Substitutions in a nanobody against a bacterial PTS EIIA domain

The target was a bacterial PTS EIIA type-2 domain-containing protein: MKILDLIDPQCIKLELESRKKKELAEEMADLLFQSGKIKEKEKVKETMMEREKKGSSGIGEGIAIPHIMSSEVSQTLMAFGQSKKGINFASIDGKPIYLVFLLIGPANDAMLHLKILAKLCRFLHNSLFKEALLNANSKEEIIQAFAEEEKREG

The starting binder was a nanobody: QVKLQQSGGGLVQPGGSLRLSCAASESISIIDILGWYRQAPGNQRELVATILFQSSILYADSVKGRFTISRDNAKNTVYLQMNNLEPGDTAVYYCNLEDTAYPGSPTEYWGQGTQVTVSS

Predicted structure:
């Protein structure tokens, strides 16, 4: 299973406009809705916000990985967003986030969801990968960063 | 190499409670993924619960509302509180650590297993 296979250019957004958690949930759900990946935008947004009430998905060092299970999808979906200005997300380290990875898995495939999340976390431990995503100015650069990290991870 | 030492478990009547513990021999990173799996005889090992960071938690549907996973980073320990146990919860329970702190192929560590038996 490759993280690169989850990256769809239609689900990449550079220069996120959101400055706060609720705005980010709306912006990311809208990204998936406009790309045709989900049909119930408000339901996805609400599920993201409910998930965040149980504990922030802002894991520190400028990264948030909101992750939910939903009957809205039959396959795992990922949306990626980059913010240049930073988003107030109540991260565990109190700092703004700049990279957002929204992961939505089918309700009946929790093991695959876990494996994908674990692999993404391993990618994000690599500071070169993080810097490539932070400094990217095009969707092509984002996709290339994922491709290079996938190759390095094997 | 991280070693995972499990404790807890045993025999309990239906409706009873047990608490499982799993202590790591080394410090666990905040980005490590900790979990509990179980395996009944003749079945595949299945996910019970995972915890990512301090508070990002997933449960199998079969245990939602009855089981609670938590972690104590100061003690390098993950817990599984199991309430309202049913005979179908009878299994060997394994804790799992997925070490995400280093580049390369993932390194997983498994505890030795703890038998939980819910009498019928």
């Amino acid at each position: 299973m490759k993280i690169l296979d989850l990256i769809d250019p239609q689900c990449i957004k550079l220069e996120l406009e959101s400055r706060k958690k609720k705005e980010l949930a709306e912006e990311m759900a809208d990204l998936l809705f406009q790309s045709g990946k989900i049909k119930e935008k408000e339901k996805v947004k609400e599920t993201m916000m409910e998930r965040e009430k149980k504990g922030s998905s802002g894991i520190g060092e400028g990264i948030a990985i909101p992750h939910i299970m939903s009957s809205e999808v039959s396959q795992t979906l990922m949306a990626f967003g980059q913010s240049k200005k930073g988003i107030n997300f109540a991260s565990i380290d109190g700092k703004p986030i700049y990279l957002v990875f929204l992961l939505i898995g089918p309700a009946n495939d929790a093991m695959l969801h876990l494996k994908i999340l674990a692999k993404l976390c391993r990618f994000l431990h690599n500071s070169l990968f993080k810097e490539a995503l932070l400094n990217a100015n095009s969707k092509e650069e984002i996709i290339q960063a994922f491709a290079e990290e996938e190759k390095r991870e094997g | 190499q991280v070693k995972l030492q499990q404790s807890g478990g045993g025999l309990v009547q239906p409706g009873g409670s047990l608490r499982l513990s799993c202590a790591a021999s080394e410090s666990i990173s905040i980005i490590d993924i900790l979990g509990w799996y179980r395996q009944a005889p003749g079945n595949q090992r299945e996910l019970v619960a995972t915890i990512l960071f301090q508070s990002s938690i997933l449960y199998a549907d079969s245990v939602k509302g009855r089981f609670t996973i938590s972690r104590d980073n100061a003690k390098n320990t993950v817990y599984l509180q199991m309430n309202n146990l049913e005979p179908g919860d009878t299994a060997v329970y394994y804790c799992n650590l997925e070490d995400t702190a280093y580049p390369g192929s993932p390194t997983e560590y498994w505890g030795q297993g703890t038998q939980v038996t819910v009498s019928s």

The site combined a helical face of the target, from Ala110 to His125, with a helix bearing Arg51, a strand bearing His67 and nearby loops. The nanobody's three binding loops, CDR1 to CDR3, initially lay mostly against that helical face. Numbering is sequential along each chain and follows no antibody scheme.

All structures and binding outcomes here were predicted, and none was measured. A script made each variant from the running best, which began as the starting design.

Leu52Gly, in CDR2, made the nanobody far less likely to bind, by the model. The leucine had rested against target Leu117, and with glycine there was no reliable placement of the binder. Glycine removes the side chain and loosens the backbone, so the cost may have come from lost packing, a floppier loop or both.

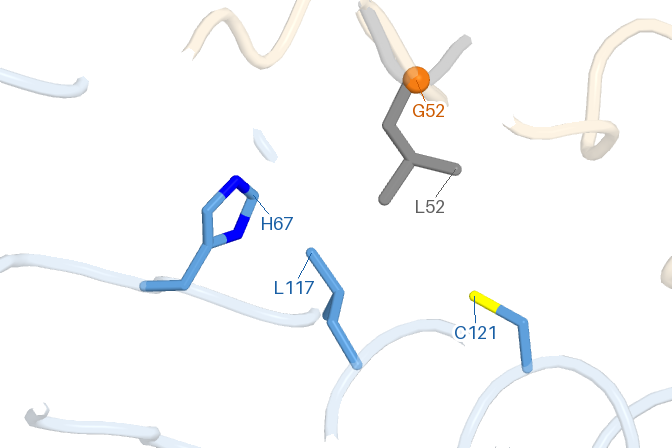
Leu52Gly overlaid on the earlier pose, with the old side chain in gray, the new residue in orange and target His67, Leu117 and Cys121 in blue. Only one of the repeated predictions is pictured each time, with dashes for its possible hydrogen bonds; some don't hold up in repeat predictions, and the text doesn't count them.

The model judged Leu58Val/Glu98Val/Ser105Tyr less likely to bind than the start. Binder Glu98 had touched target Ala118 and formed a salt bridge with target Arg122, while binder Leu58 only grazed the target and Ser105 had no stable partner. Valine cannot form that bridge, but with an uncertain pose and three changes, the cause stayed open.

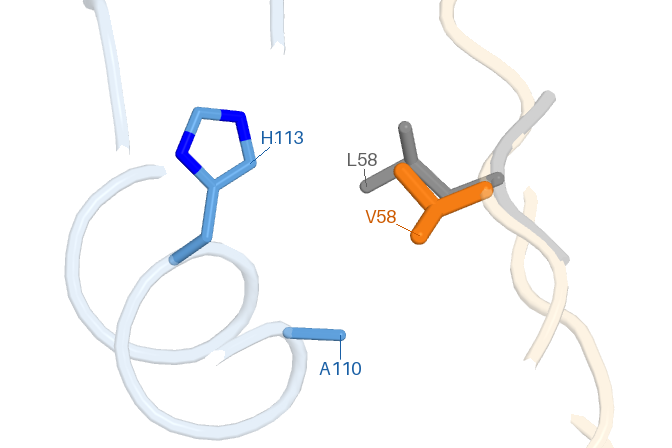
Leu58Val overlaid on the earlier pose, beside target Ala110 and His113.

Ile31Leu/Gln54Arg/Ser56Gln was far more likely to bind, by the model, and became the running best. Binder Ser56 had hydrogen-bonded to target Arg51. The longer glutamine lay along the target's Gly55, Ser56 and Ser57, and hydrogen-bonded to its Gly55 backbone and to His67. An amide can both donate and accept hydrogen bonds, which suits an exposed loop. Binder Leu31 gave up the isoleucine's contact with target His125 and, like Arg54, only brushed target Ile92. Elsewhere, binder Asp99 gained a backbone hydrogen bond with target Arg122 as the Glu98 salt bridge disappeared. Gln56 offered a plausible explanation, but it was never tested alone.

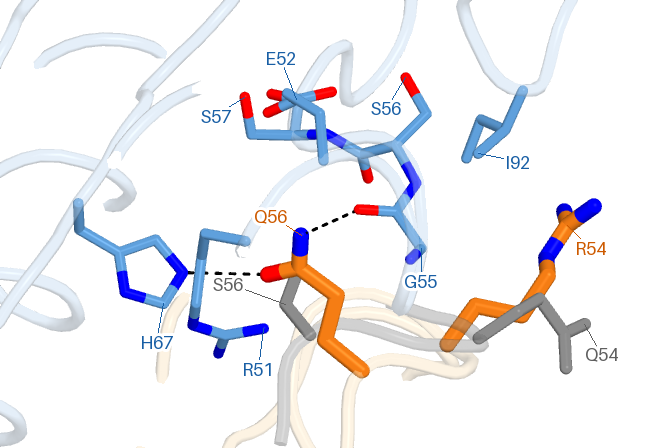
Ser56Gln and Gln54Arg with target Arg51, Gly55, Ser56, Ser57, His67 and Ile92.

With Leu52Phe, predicted binding became less likely than for the new running best. The leucine had by now settled against target His67, and the ring kept that contact while adding target Leu114 and Leu117. However, binder Ile33 lost target Leu117, and binder Gln56 stopped packing against target Gly55. The extra bulk may have won its contacts at its neighbors' expense.

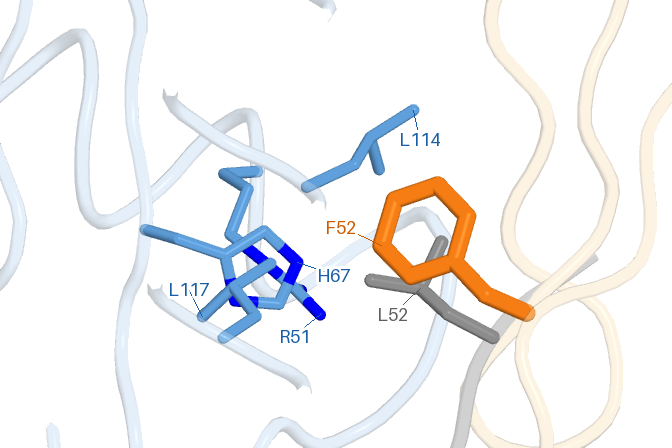
Leu52Phe among target Arg51, His67, Leu114 and Leu117.

Leu52Phe/Phe53Leu/Ser55Asn also came out less likely to bind in the model. Binder Phe53 had nestled among target Ile59, Ile65, His67 and Cys121, whereas leucine reached only target Leu117. Asn55 found no lasting partner, and binder Gln56 lost its bond to the target backbone. A broad ring probably filled this largely nonpolar pocket better, though Leu52Phe had already been a setback alone.

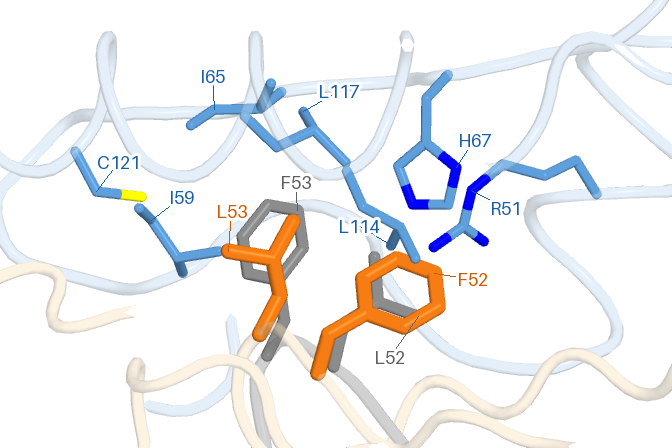
Phe53Leu and Leu52Phe with target Ile59, Ile65, His67, Leu114, Leu117 and Cys121.

Leu58Met raised the modelled likelihood of binding and was carried forward. Both side chains lay against target Arg51, while binder Leu31 now packed against target Ile59 and binder Arg54 against target Ile92. Methionine is unbranched and flexible, so it may have fitted along the arginine in a way that let the loops settle closer.

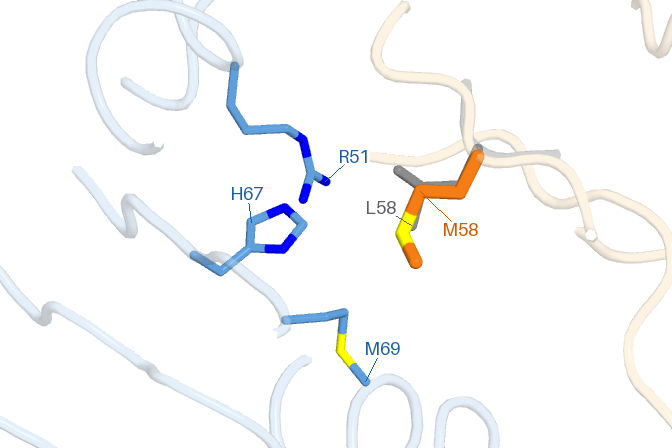
Leu58Met beside target Arg51, His67 and Met69.

Leu31Trp/Phe53Leu/Asp99Tyr left the design far less likely to bind, by the model. Tryptophan kept the contact with target Ile59, and tyrosine kept the backbone hydrogen bond with target Arg122. Leu53, however, retained only target Ile65 from the ring's pocket, and binder Gln56 let go of target Gly55. Binder Lys64 also came near target Lys54, where like charges could repel.

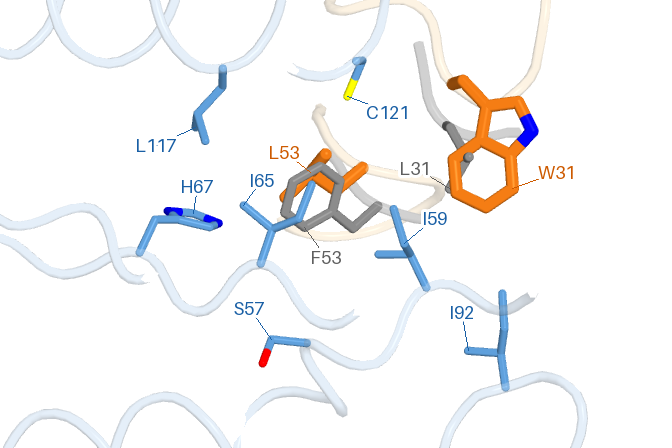
Phe53Leu and Leu31Trp with target Ser57, Ile59, Ile65, His67, Ile92 and Cys121.

For Phe53Leu/Asp99Gln/Thr100Glu, the model found binding much less likely. Binder Thr100 had sat against target Ala118 and Cys121, its backbone bonded to that of target Arg122. The nanobody now adopted a different pose, with Glu100 touching target His125 and forming a salt bridge with target Lys130. Gln99 lacked the aspartate's backbone bond, and Leu53 missed target Ser57, Ile65 and His67. The new charge pair apparently could not make up for these losses.

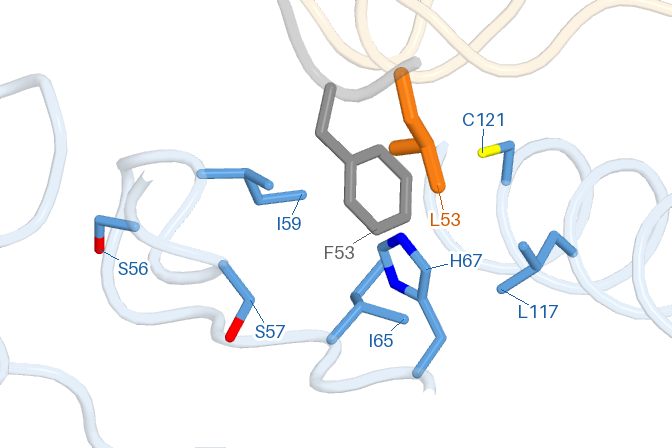
Phe53Leu with target Ser57, Ile59, Ile65, His67, Leu117 and Cys121.

Ile33Thr/Arg54Gln/Glu98Gln was predicted to be far less likely to bind. Binder Ile33 had covered target Leu114, Leu117 and Ala118, Arg54 had leaned on target Ile92, and Glu98 on target Lys115 and Ala118. A smaller, polar threonine may have suited the greasy helical patch poorly, but no dependable pose emerged to confirm it.

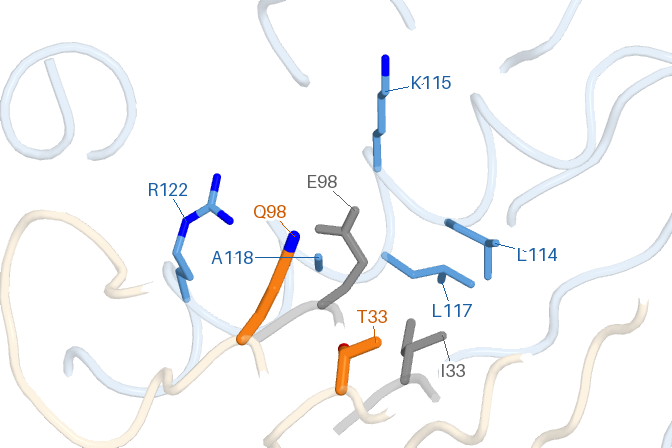
Ile33Thr and Glu98Gln with target Leu114, Lys115, Leu117, Ala118 and Arg122.

Ile33Val/Thr50Gly/Glu98Tyr sharply lowered the modelled likelihood of binding. Valine no longer reached target Leu117, glycine scarcely met target Leu114 where threonine had packed, and tyrosine kept only target Ala118. Binder Phe53 also lost target Ser57 and His67. Trimming two side chains over the same helix may have left it poorly covered.

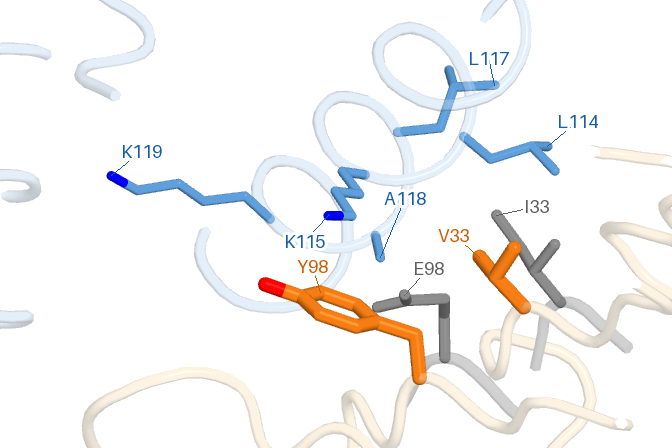
Ile33Val and Glu98Tyr near target Leu114, Lys115, Leu117, Ala118 and Lys119.

The Thr50Pro/Arg54Gly/Tyr102Lys variant was less likely to bind, according to the model. Proline still touched target Leu114, glycine lost target Ile92, and position 102 remained marginal. Binder Ile33, Phe53 and Met58 lost target Leu117, Cys121 and Arg51, respectively. Proline and glycine both alter backbone preferences, so a reshaped CDR2 could have spread the disturbance.

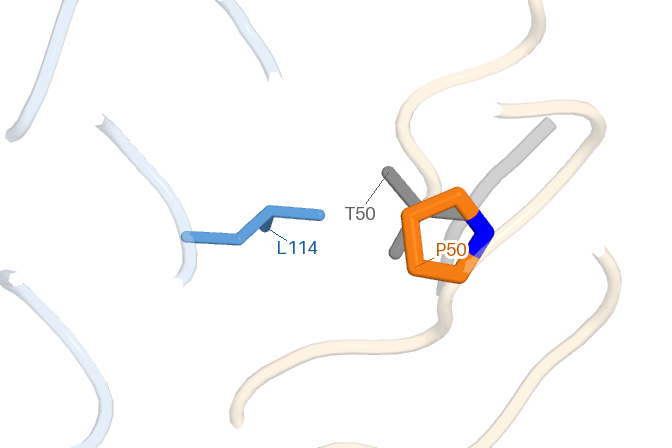
Thr50Pro beside target Leu114.

Ile30Tyr, in CDR1, made predicted binding less likely. The isoleucine had no regular partner, whereas tyrosine hydrogen-bonded to the backbone of target Ile59 and lay against target Ile92. Meanwhile, binder Phe53 lost target Ser57 and His67, and Thr100 lost its backbone bond to target Arg122. The new foothold at the edge seemed to cost more at the center than it returned.

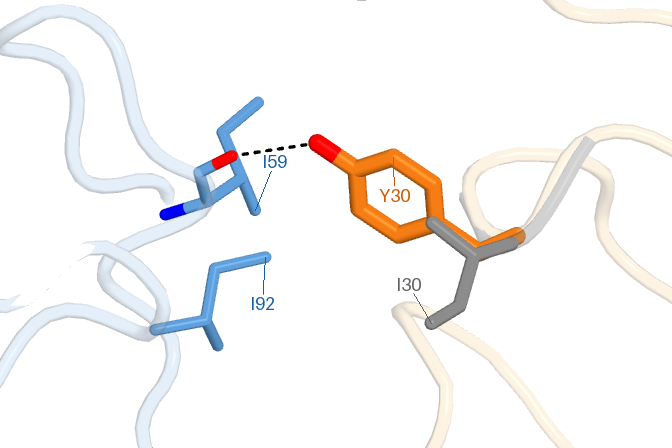
Ile30Tyr beside target Ile59 and Ile92.

The model rated Phe53Ser/Gln56Ser/Pro103Arg far less likely to bind. Small serines replaced both the pocket-filling ring and the amide that had reached target Gly55 and His67, while arginine replaced a proline that had touched target Glu153. The binder could not be placed with confidence, plausibly because two CDR2 anchors went at once.

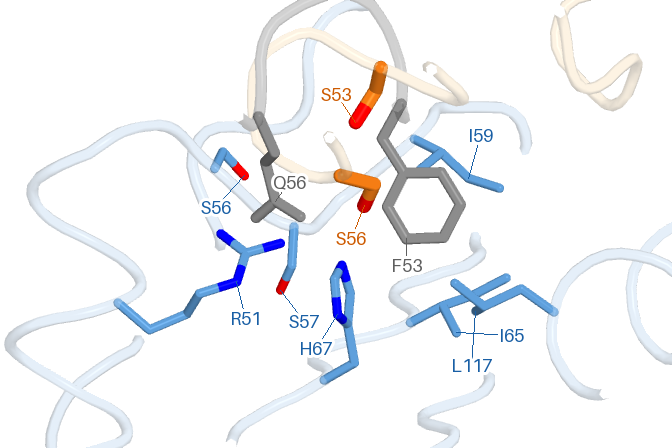
Gln56Ser and Phe53Ser with target Arg51, Ser56, Ser57, Ile59, Ile65 and His67.

With Ile33Met/Ser55Tyr/Ala101Asn, binding was much less likely by the model. Methionine kept target Leu117 and Ala118 but lost Leu114. Tyr55 made no lasting contact, and Asn101 only skimmed target His125, against which alanine had packed. Binder Phe53 also lost target Ser57, Ile65 and His67. Isoleucine's branched shape may have mattered, though its effect was not isolated.

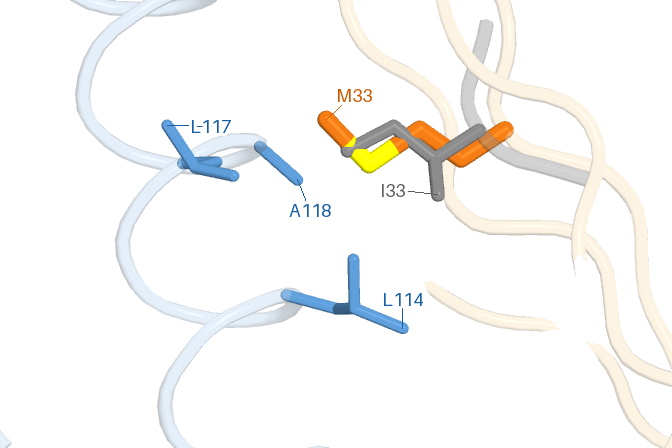
Ile33Met against target Leu114, Leu117 and Ala118.

Glu98Met/Pro103Arg/Pro106Asp, all in CDR3, made the nanobody more likely to bind, by the model, and was kept. Glu98 had touched target Lys115 and Ala118 without its original salt bridge. Methionine met target Leu114 and Lys115, perhaps a better match for the leucine and the lysine's hydrocarbon stem. Neither Arg103 nor Asp106 held on to the target, and the contact with target Glu153 and binder Thr100's backbone bond were both lost. Removing two prolines could also have relaxed the loop, so the gain belonged to the set.

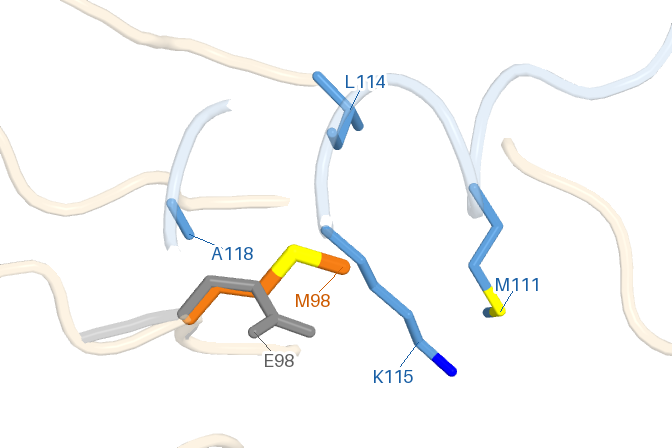
Glu98Met among target Met111, Leu114, Lys115 and Ala118.

The overall best carried Ile31Leu/Gln54Arg/Ser56Gln/Leu58Met/Glu98Met/Pro103Arg/Pro106Asp. By the model, it was far more likely to bind than the start, and its interface was predicted with confidence.

Its sequence was: QVKLQQSGGGLVQPGGSLRLSCAASESISILDILGWYRQAPGNQRELVATILFRSQIMYADSVKGRFTISRDNAKNTVYLQMNNLEPGDTAVYYCNLMDTAYRGSDTEYWGQGTQVTVSS

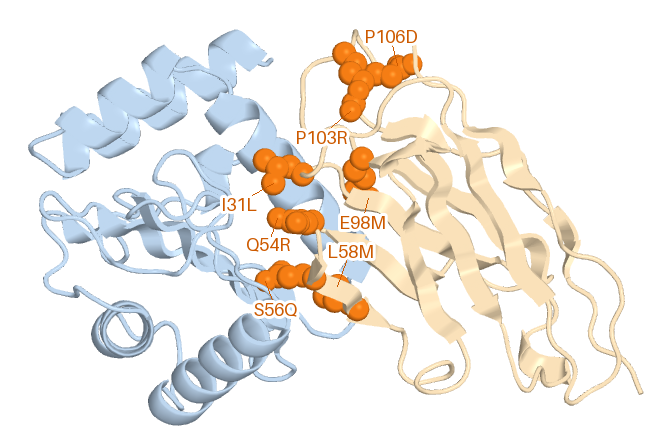
The final complex, with the target in pale blue, the binder in pale orange and side chains that differ from the start as orange spheres.

Against this target, the predictions favored close, largely nonpolar cover for the helical face. Binder Ile33, Leu47, Thr50 and Met98 surrounded target Leu114, and framework Tyr37 and Trp110 met target Met111. Further along, binder Thr100 fitted against target Ala118 and Cys121, and Asp99 made a backbone hydrogen bond with target Arg122. In CDR2, they favored a medium aliphatic side chain at 52, an aromatic ring at 53 for the pocket between target Ile59, Ile65, His67 and Cys121, a long amide at 56 for target Gly55 and His67, and flexible methionine at 58 against target Arg51. Of these preferences, only those at 52 and 58 rested on single substitutions.

The predictions disfavored glycine or phenylalanine at binder position 52, tyrosine at 30, and every combination that replaced Ile33, Thr50 or Phe53. Added contacts, even salt bridges, did not improve predicted binding when the packing around Ile33, Phe53 or Gln56 was disturbed.